# Reading mutations in a minibinder against peptidoglycan-recognition protein LD

A lone tryptophan marks the binding site on the target, peptidoglycan-recognition protein LD isoform X4 from Sophophora. It lies in a short helix, on a surface that also includes strands and loops.

The target sequence, which may be one domain of the protein, is: MDSNQSAVIAAQLPGLGYRLSLIEHDIWSDMDLHGQGSRLLDPFAVVSVYFTHTSSAACSDDCLELLHRLQQKHRLEELPYNFLITGDCQAFEARGWQYESHFAELPQATSLVVAFVGDFSQRPPSDCQLATAQALLLESLKRRRLHPEYNLFVVGNAEAVQQELQLWPRYGGRRRRKRREVE

The starting design, a 65-residue minibinder, is: MRRVERYTKEQMYELVEELRREGKEDQAERLREMVEKGKSELNLGDGLLVIFNKKKNIYVVIRDD

Computed backbone of the complex, before any changes:
Amino acid sequence: MDSNQSAVIAAQLPGLGYRLSLIEHDIWSDMDLHGQGSRLLDPFAVVSVYFTHTSSAACSDDCLELLHRLQQKHRLEELPYNFLITGDCQAFEARGWQYESHFAELPQATSLVVAFVGDFSQRPPSDCQLATAQALLLESLKRRRLHPEYNLFVVGNAEAVQQELQLWPRYGGRRRRKRREVE
Amino acid sequence: MRRVERYTKEQMYELVEELRREGKEDQAERLREMVEKGKSELNLGDGLLVIFNKKKNIYVVIRDD
Repeated sequence: MDSNQSAVIAAQLPGLGYRLSLIEHDIWSDMDLHGQGSRLLDPFAVVSVYFTHTSSAACSDDCLELLHRLQQKHRLEELPYNFLITGDCQAFEARGWQYESHFAELPQATSLVVAFVGDFSQRPPSDCQLATAQALLLESLKRRRLHPEYNLFVVGNAEAVQQELQLWPRYGGRRRRKRREVE
Repeated sequence: MRRVERYTKEQMYELVEELRREGKEDQAERLREMVEKGKSELNLGDGLLVIFNKKKNIYVVIRDD
């Protein structure tokens, strides 16, 4: 695949032309983050994004009710992720850009954790969910809440998420080969 | 441009009538039904999303045009 085809594909990737639908925390969540979590004080320290899945039922048209049920299972605390991407392709802000995830096995002070809502151990997220994830990454860069040289990782038993994301820029710290050769 | 507005139930019925006056009968009927049944979320398309916050008893209308 040549660089012109890659550039055309990148310009038409859903995430690059996709308008992010973001539902801010105070619109949908009743959980008070003020006393619950440590803040992300230095946005340039955020150098990684960890994608996972909720390993729950998926949703298509009543996703907010599903998110509230997930909060109940978390002992009425805010969900441990920074953002969730629902099956109707909304990005719901849980801990957002201002608070550390509650994902204890990850470098909380230097990362964002993003969960696809559903069980994606064997089936990938929809193209629309993947486009929403890309739009969320671009928005995080635009807001200067994610370091431009960030690295992407996939965690949990989300094998089908890994299969999709392993071709993305920045996956696993993968370096893109620069075009600087002789003509 | 993104706009976020908070509406009472009565104001939601006013929005339903406004949609009807604009000729958007399908959106108006879907919105009316959401309010009648107390649904939590409705995506009306064309950048219009409505969230019902049950605890605060308020509708959040998000327009992204």

All structures and outcomes here are computed predictions, and none has been tested by experiment. Each variant mutates the parent sequence, meaning the best binder so far, and is compared with it.

## Arg2Asn

Problem: Is Arg2Asn predicted to weaken or strengthen the binder's association with the target?

Solution: It weakens it greatly in the model and is set aside. Arg2, on the binder's first strand, hydrogen-bonds to the backbone of target Leu22 and forms a salt bridge with target Glu24. Short, neutral asparagine cannot supply that charge pairing, and no reliable bound arrangement emerges.

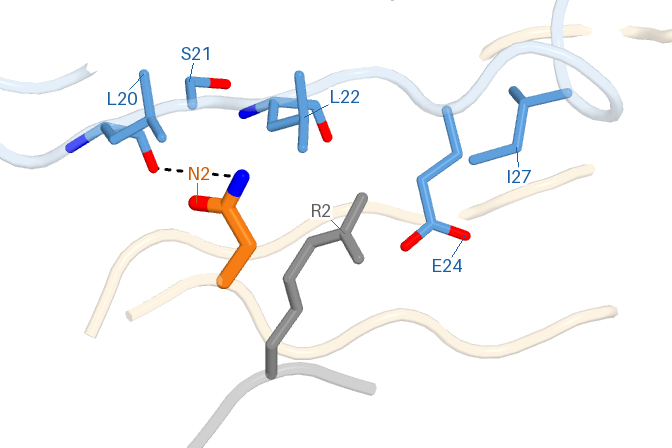
Arg2Asn near target Leu22 and Glu24, with the old side chain gray, the new one orange and target residues blue. Throughout, dashed lines are the polar contacts of just the one model drawn; some don't hold up in repeat predictions, and the text doesn't count them.

## Val60Glu

Problem: Does Val60Glu show enhanced predicted affinity over the parent sequence?

Solution: No, sharply diminished, so valine stays. Val60, on the binder's fourth strand, rests against target Ile27. With glutamate the binder cannot be placed with confidence, probably because burying a charge against a hydrocarbon side chain is costly.

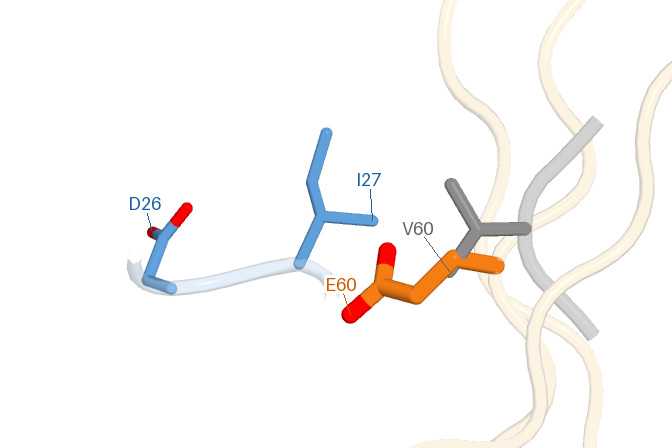
Val60Glu beside target Asp26 and Ile27.

## Ser40Leu + Asn53Arg

Problem: Is Ser40Leu + Asn53Arg an improvement in predicted binding?

Solution: Yes, and both mutations enter the parent sequence. In a binder loop, Leu40 keeps serine's contacts with target Leu64 and Glu65 but gives up its hydrogen bond to Glu65. On the third strand, Asn53 hydrogen-bonds to the backbone of target Ile27. Arg53 instead bonds to the target backbone at Asp26 and Ser29, lies against Ile27 and Trp28, and forms a salt bridge with Asp30. Binder Ile51 loses contact with target Ile27. Because the mutations arrive together, this variant cannot divide the credit.

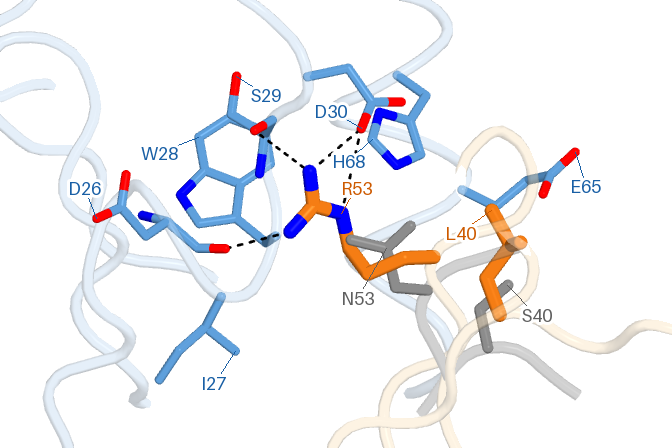
Ser40Leu + Asn53Arg with target Asp26 through Asp30, Glu65 and His68.

## Arg53Val

Problem: Does Arg53Val weaken or strengthen the modelled association?

Solution: It weakens it severely, and arginine is retained. Binder Arg53 spans the target from Asp26 to Asp30, whereas the valine variant yields no dependable complex. Valine presumably lacks the reach, charge and hydrogen-bond donors that suit this acidic stretch.

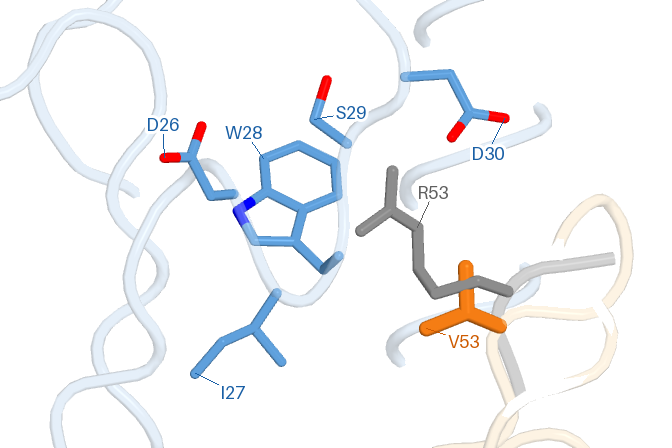
Arg53Val facing target Asp26 through Asp30.

## Arg53Lys

Problem: Is the computed affinity of Arg53Lys enhanced over that of the parent sequence?

Solution: No, diminished, so Arg53 stays. Lysine preserves the bond to the target's Asp26 backbone, the contact with Ile27 and the salt bridge with Asp30, but loses Trp28 and Ser29. A new salt bridge from binder Arg6 to target Asp26 does not compensate. Charge alone seems insufficient, as arginine's flat guanidinium group offers broader packing and more ways to hydrogen-bond.

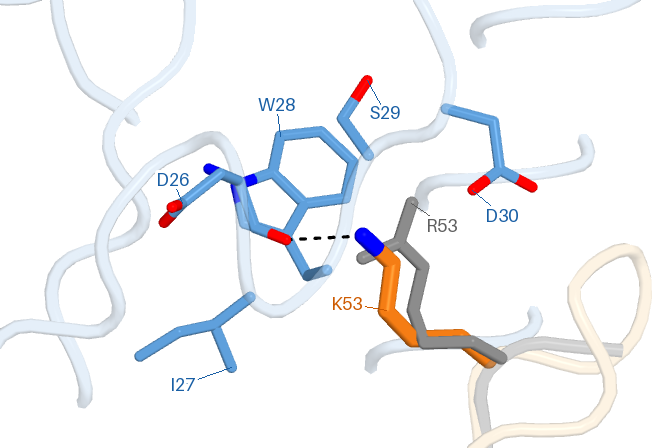
Arg53Lys alongside target Asp26, Ile27, Trp28, Ser29 and Asp30.

## Glu41Lys

Problem: Is Glu41Lys expected to improve on the parent sequence for binding the target?

Solution: Yes, it is a predicted improvement and is carried forward. Glu41, on the binder's second strand, hydrogen-bonds to the backbone of target Cys63 and Leu64 but sits near the similarly negative Asp88. Lysine forms a salt bridge with that aspartate and lies against target Ile23, Leu64, Gln90 and Phe92. Binder Leu40 also gains a backbone hydrogen bond to target Glu65. Relief of charge repulsion plausibly contributes.

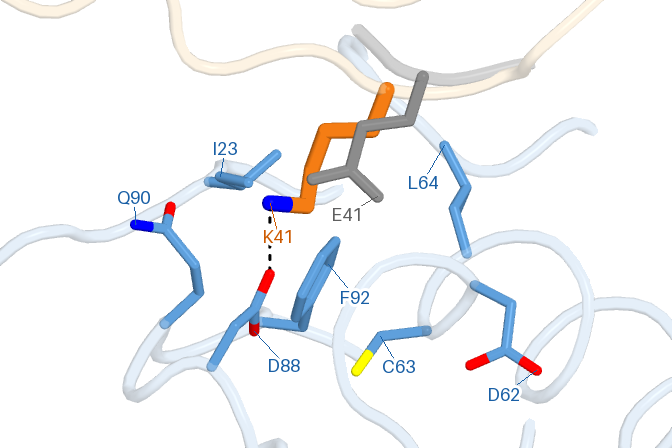
Glu41Lys among target Ile23, Leu64, Asp88, Gln90 and Phe92.

## Leu49Ala

Problem: Is Leu49Ala predicted to loosen or tighten the association?

Solution: It loosens it greatly in the model and is not adopted here. Leu49, on the binder's third strand, touches target Ile23, and with alanine no trustworthy placement is found. In this parent sequence, that hydrophobic contact may help seat the binder.

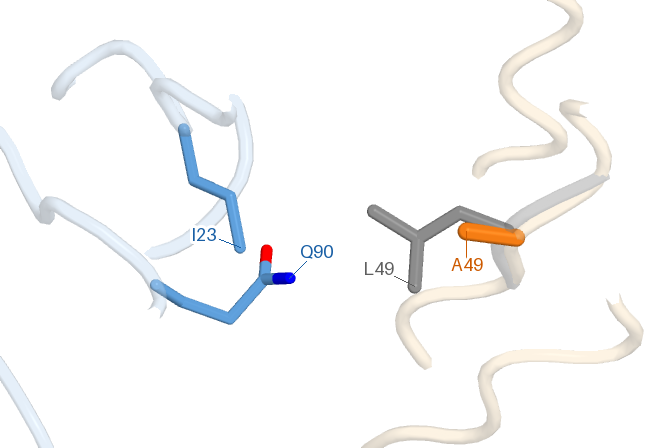
Leu49Ala near target Ile23 and Gln90, with the variant laid onto the earlier design's pose.

## Leu40Ser

Problem: Does Leu40Ser show enhanced modelled affinity?

Solution: No, much diminished, so leucine remains. Binder Leu40 nestles against target Leu64 and Glu65, and restoring serine leaves the bound arrangement uncertain. This reversal isolates position 40 and shows that leucine matters in the current parent sequence, probably through its larger nonpolar surface.

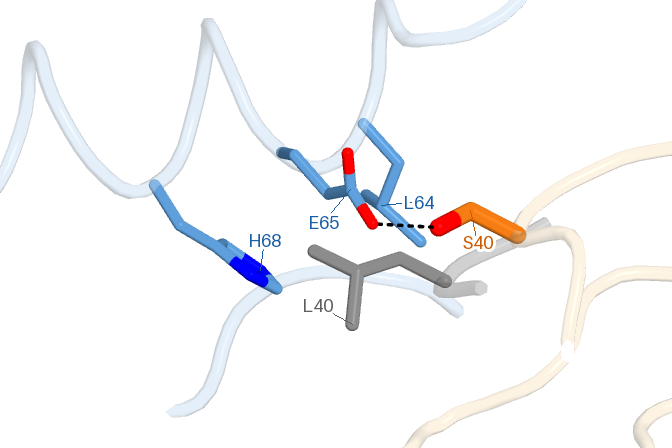
Leu40Ser next to target Leu64, Glu65 and His68.

## Leu49Tyr

Problem: Is Leu49Tyr a predicted improvement for binding the target?

Solution: No, it is a large step backward and is dropped. Tyrosine gives up leucine's contact with target Ile23 and only grazes target Ser21 and Gln90, although binder Lys41 gains a hydrogen bond to Gln90. The bulky ring may fit poorly against these target strands.

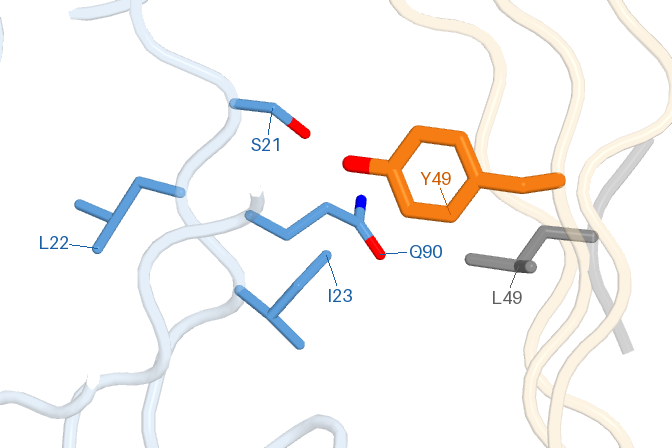
Leu49Tyr with target Ser21, Ile23 and Gln90.

## Leu40Tyr

Problem: Does Leu40Tyr weaken or strengthen the computed association?

Solution: It weakens it markedly, and Leu40 is kept. Tyrosine retains target Leu64, leaves Glu65, reaches Asp61, Cys63, Asp88 and Phe92, and hydrogen-bonds to Asp88. The binder shifts, and its Arg6, Lys41 and Arg53 gain hydrogen bonds. However, binder Arg2 loses its bond to target Leu22, and Lys41 leaves target Leu64 and Phe92. The new contacts apparently do not repay this disruption.

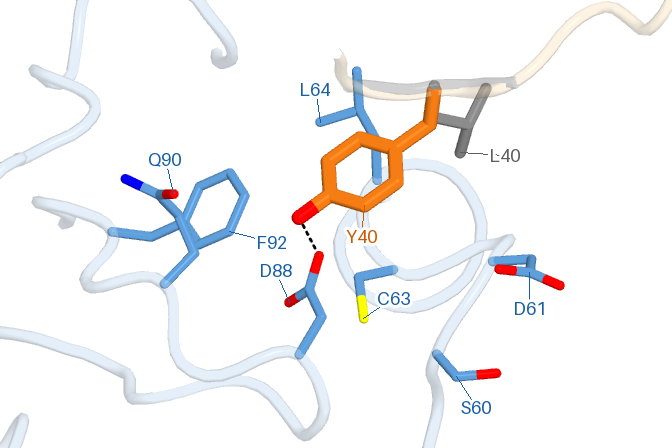
Leu40Tyr near target Asp61, Cys63, Leu64, Asp88 and Phe92, with the old binder laid onto the new pose.

## Lys41Ser

Problem: Does Lys41Ser show enhanced predicted affinity over the parent sequence?

Solution: Yes, enhanced, and serine is adopted. Lysine's salt bridge and much of its packing disappear as the binder shifts. Ser41 hydrogen-bonds to target Asp62 and to the backbone of Cys63 and Leu64, while still touching Leu64. Binder Asn43 now contacts and hydrogen-bonds to target Asp88, and binder Arg30 pairs with target Asp61, though Leu40 loses its backbone bond to target Glu65. A small, neutral side chain may allow close hydrogen bonding without glutamate's repulsion.

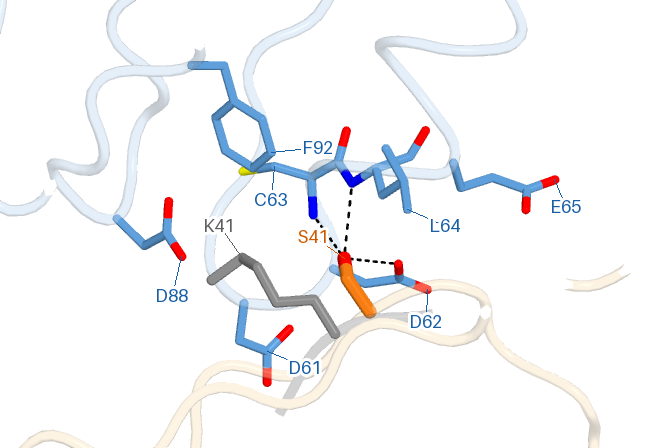
Lys41Ser beside target Asp62, Cys63, Leu64 and Asp88.

## Arg53Pro

Problem: Is Arg53Pro an improvement in modelled binding?

Solution: No, it is a step backward, so arginine stays. Proline merely brushes target Ile27, giving up arginine's bonds to the target backbone, its contact with Trp28 and its salt bridge with Asp30. Adjustments elsewhere, including binder Ile51 settling against target Ile27, apparently cannot replace them.

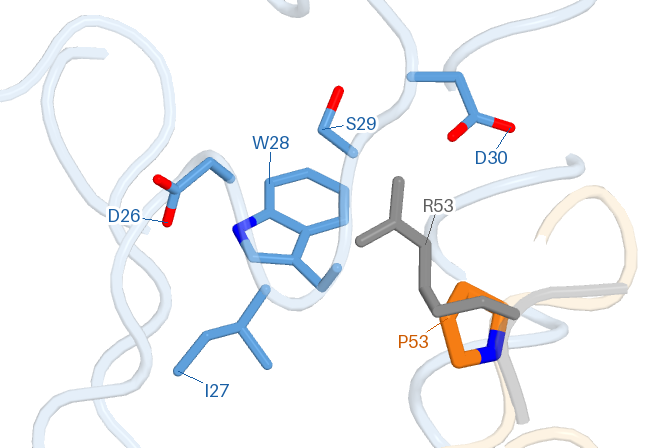
Arg53Pro opposite target Asp26 through Asp30.

## Arg2Thr

Problem: Is Arg2Thr expected to weaken or strengthen the association?

Solution: The predicted association weakens, and Arg2 is retained. Threonine makes no lasting contact with the target, so the links to target Leu22 and Glu24 vanish. As with asparagine, a short, neutral side chain seems a poor substitute for arginine.

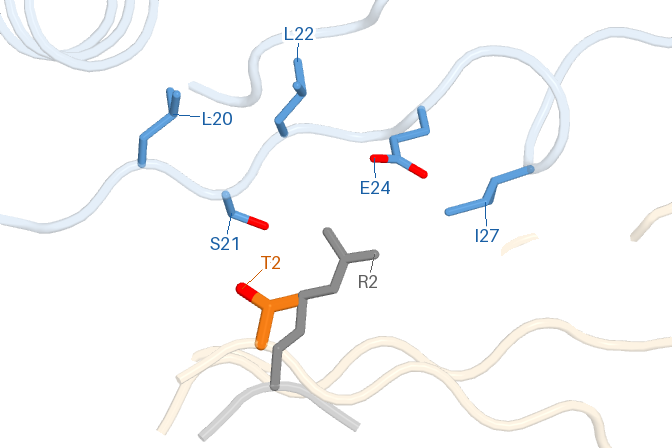
Arg2Thr near target Leu22 and Glu24.

## Asp64Trp

Problem: Does Asp64Trp enhance the computed affinity?

Solution: No, it is comparable, and the parent sequence stands. Binder Asp64, on the fourth strand, holds target Arg19 through a salt bridge and a backbone hydrogen bond. Tryptophan instead lies against target Ser21 and Ile23, which looks like an even exchange of polar contacts for packing.

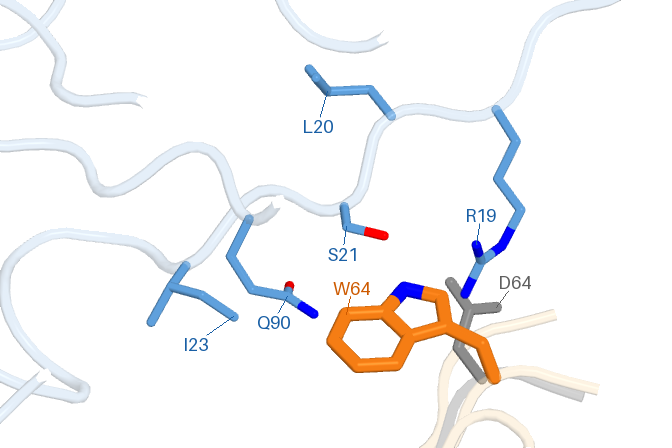
Asp64Trp with target Arg19, Ser21 and Ile23.

## Leu49Ala alongside Ser41

Problem: With Ser41 in the parent sequence, is Leu49Ala an improvement in predicted binding?

Solution: Yes, and alanine is carried forward. Leu49 presses against target Ile23 and Gln90, whereas Ala49 only skims these and Ser21. Binder Ile51 now reaches target Ile23, and binder Asn43 meets target Gln90 while moving its hydrogen bond from the side chain of target Asp88 to its backbone. Binder Arg30 loses its salt bridge, and Ser41 its side-chain bond to target Asp62.

The two parent sequences that receive Leu49Ala differ only at position 41, yet the outcomes are opposite. Perhaps the shift accompanying Ser41 lets neighbors use the room that leucine vacates.

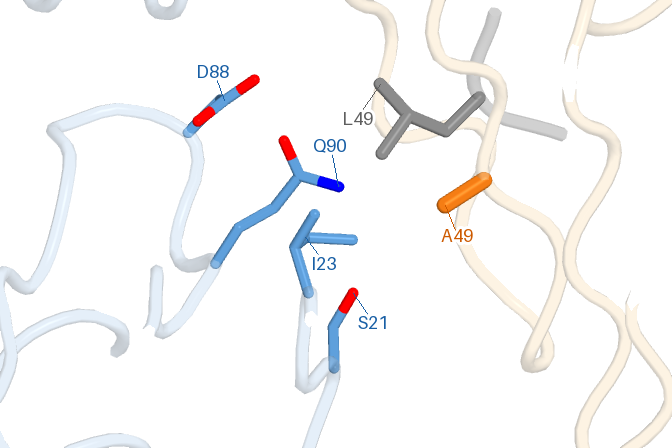
Leu49Ala among target Ser21, Ile23, Asp88 and Gln90.

## Asn43Leu

Problem: Does Asn43Leu weaken or strengthen the modelled association?

Solution: It weakens it, so asparagine stays. Asn43, on the binder's second strand, touches target Asp88 and Gln90 and hydrogen-bonds to the Asp88 backbone. Leucine contacts target Ser21 and Gln90, but its side chain cannot make that bond, which probably explains the decline.

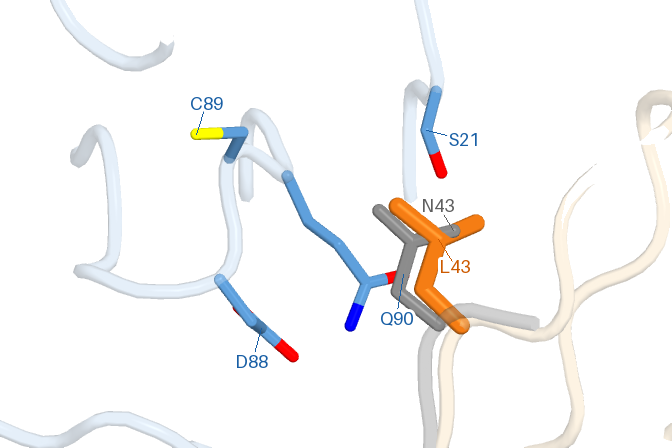
Asn43Leu beside target Ser21, Asp88 and Gln90.

## What this target wants from a binder

The best design overall carries Ser40Leu + Glu41Ser + Leu49Ala + Asn53Arg. It ranks far above the start, and its interface is predicted with confidence.

Its sequence is: MRRVERYTKEQMYELVEELRREGKEDQAERLREMVEKGKLSLNLGDGLAVIFRKKKNIYVVIRDD

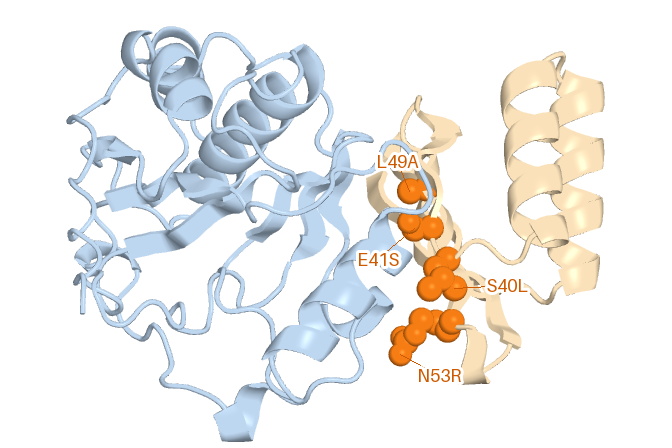
The whole final complex, with the target pale blue, the binder pale orange and side chains that differ from the start as orange spheres.

The predictions favor arginine at binder positions 2 and 53, where it pairs with target Glu24 and Asp30, respectively, and bonds to nearby backbone. They also favor a nonpolar face: binder Val4, Ile51, Val60 and Ile62 gather around target Ile27, with Ile51 extending to target Ile23, Trp28, Leu64 and Phe92. Near target Leu64 and Asp88, the preferred binder residues are leucine at 40 for packing, with serine at 41 and asparagine at 43 for hydrogen bonds to the target backbone.

Binder position 49 depends on context, with leucine favored alongside Lys41 and alanine alongside Ser41, while position 64 accepts aspartate or tryptophan. The predictions argue against replacing either arginine with a shorter side chain, and against glutamate at 41 or 60, tyrosine at 40 or 49, serine at 40 and leucine at 43.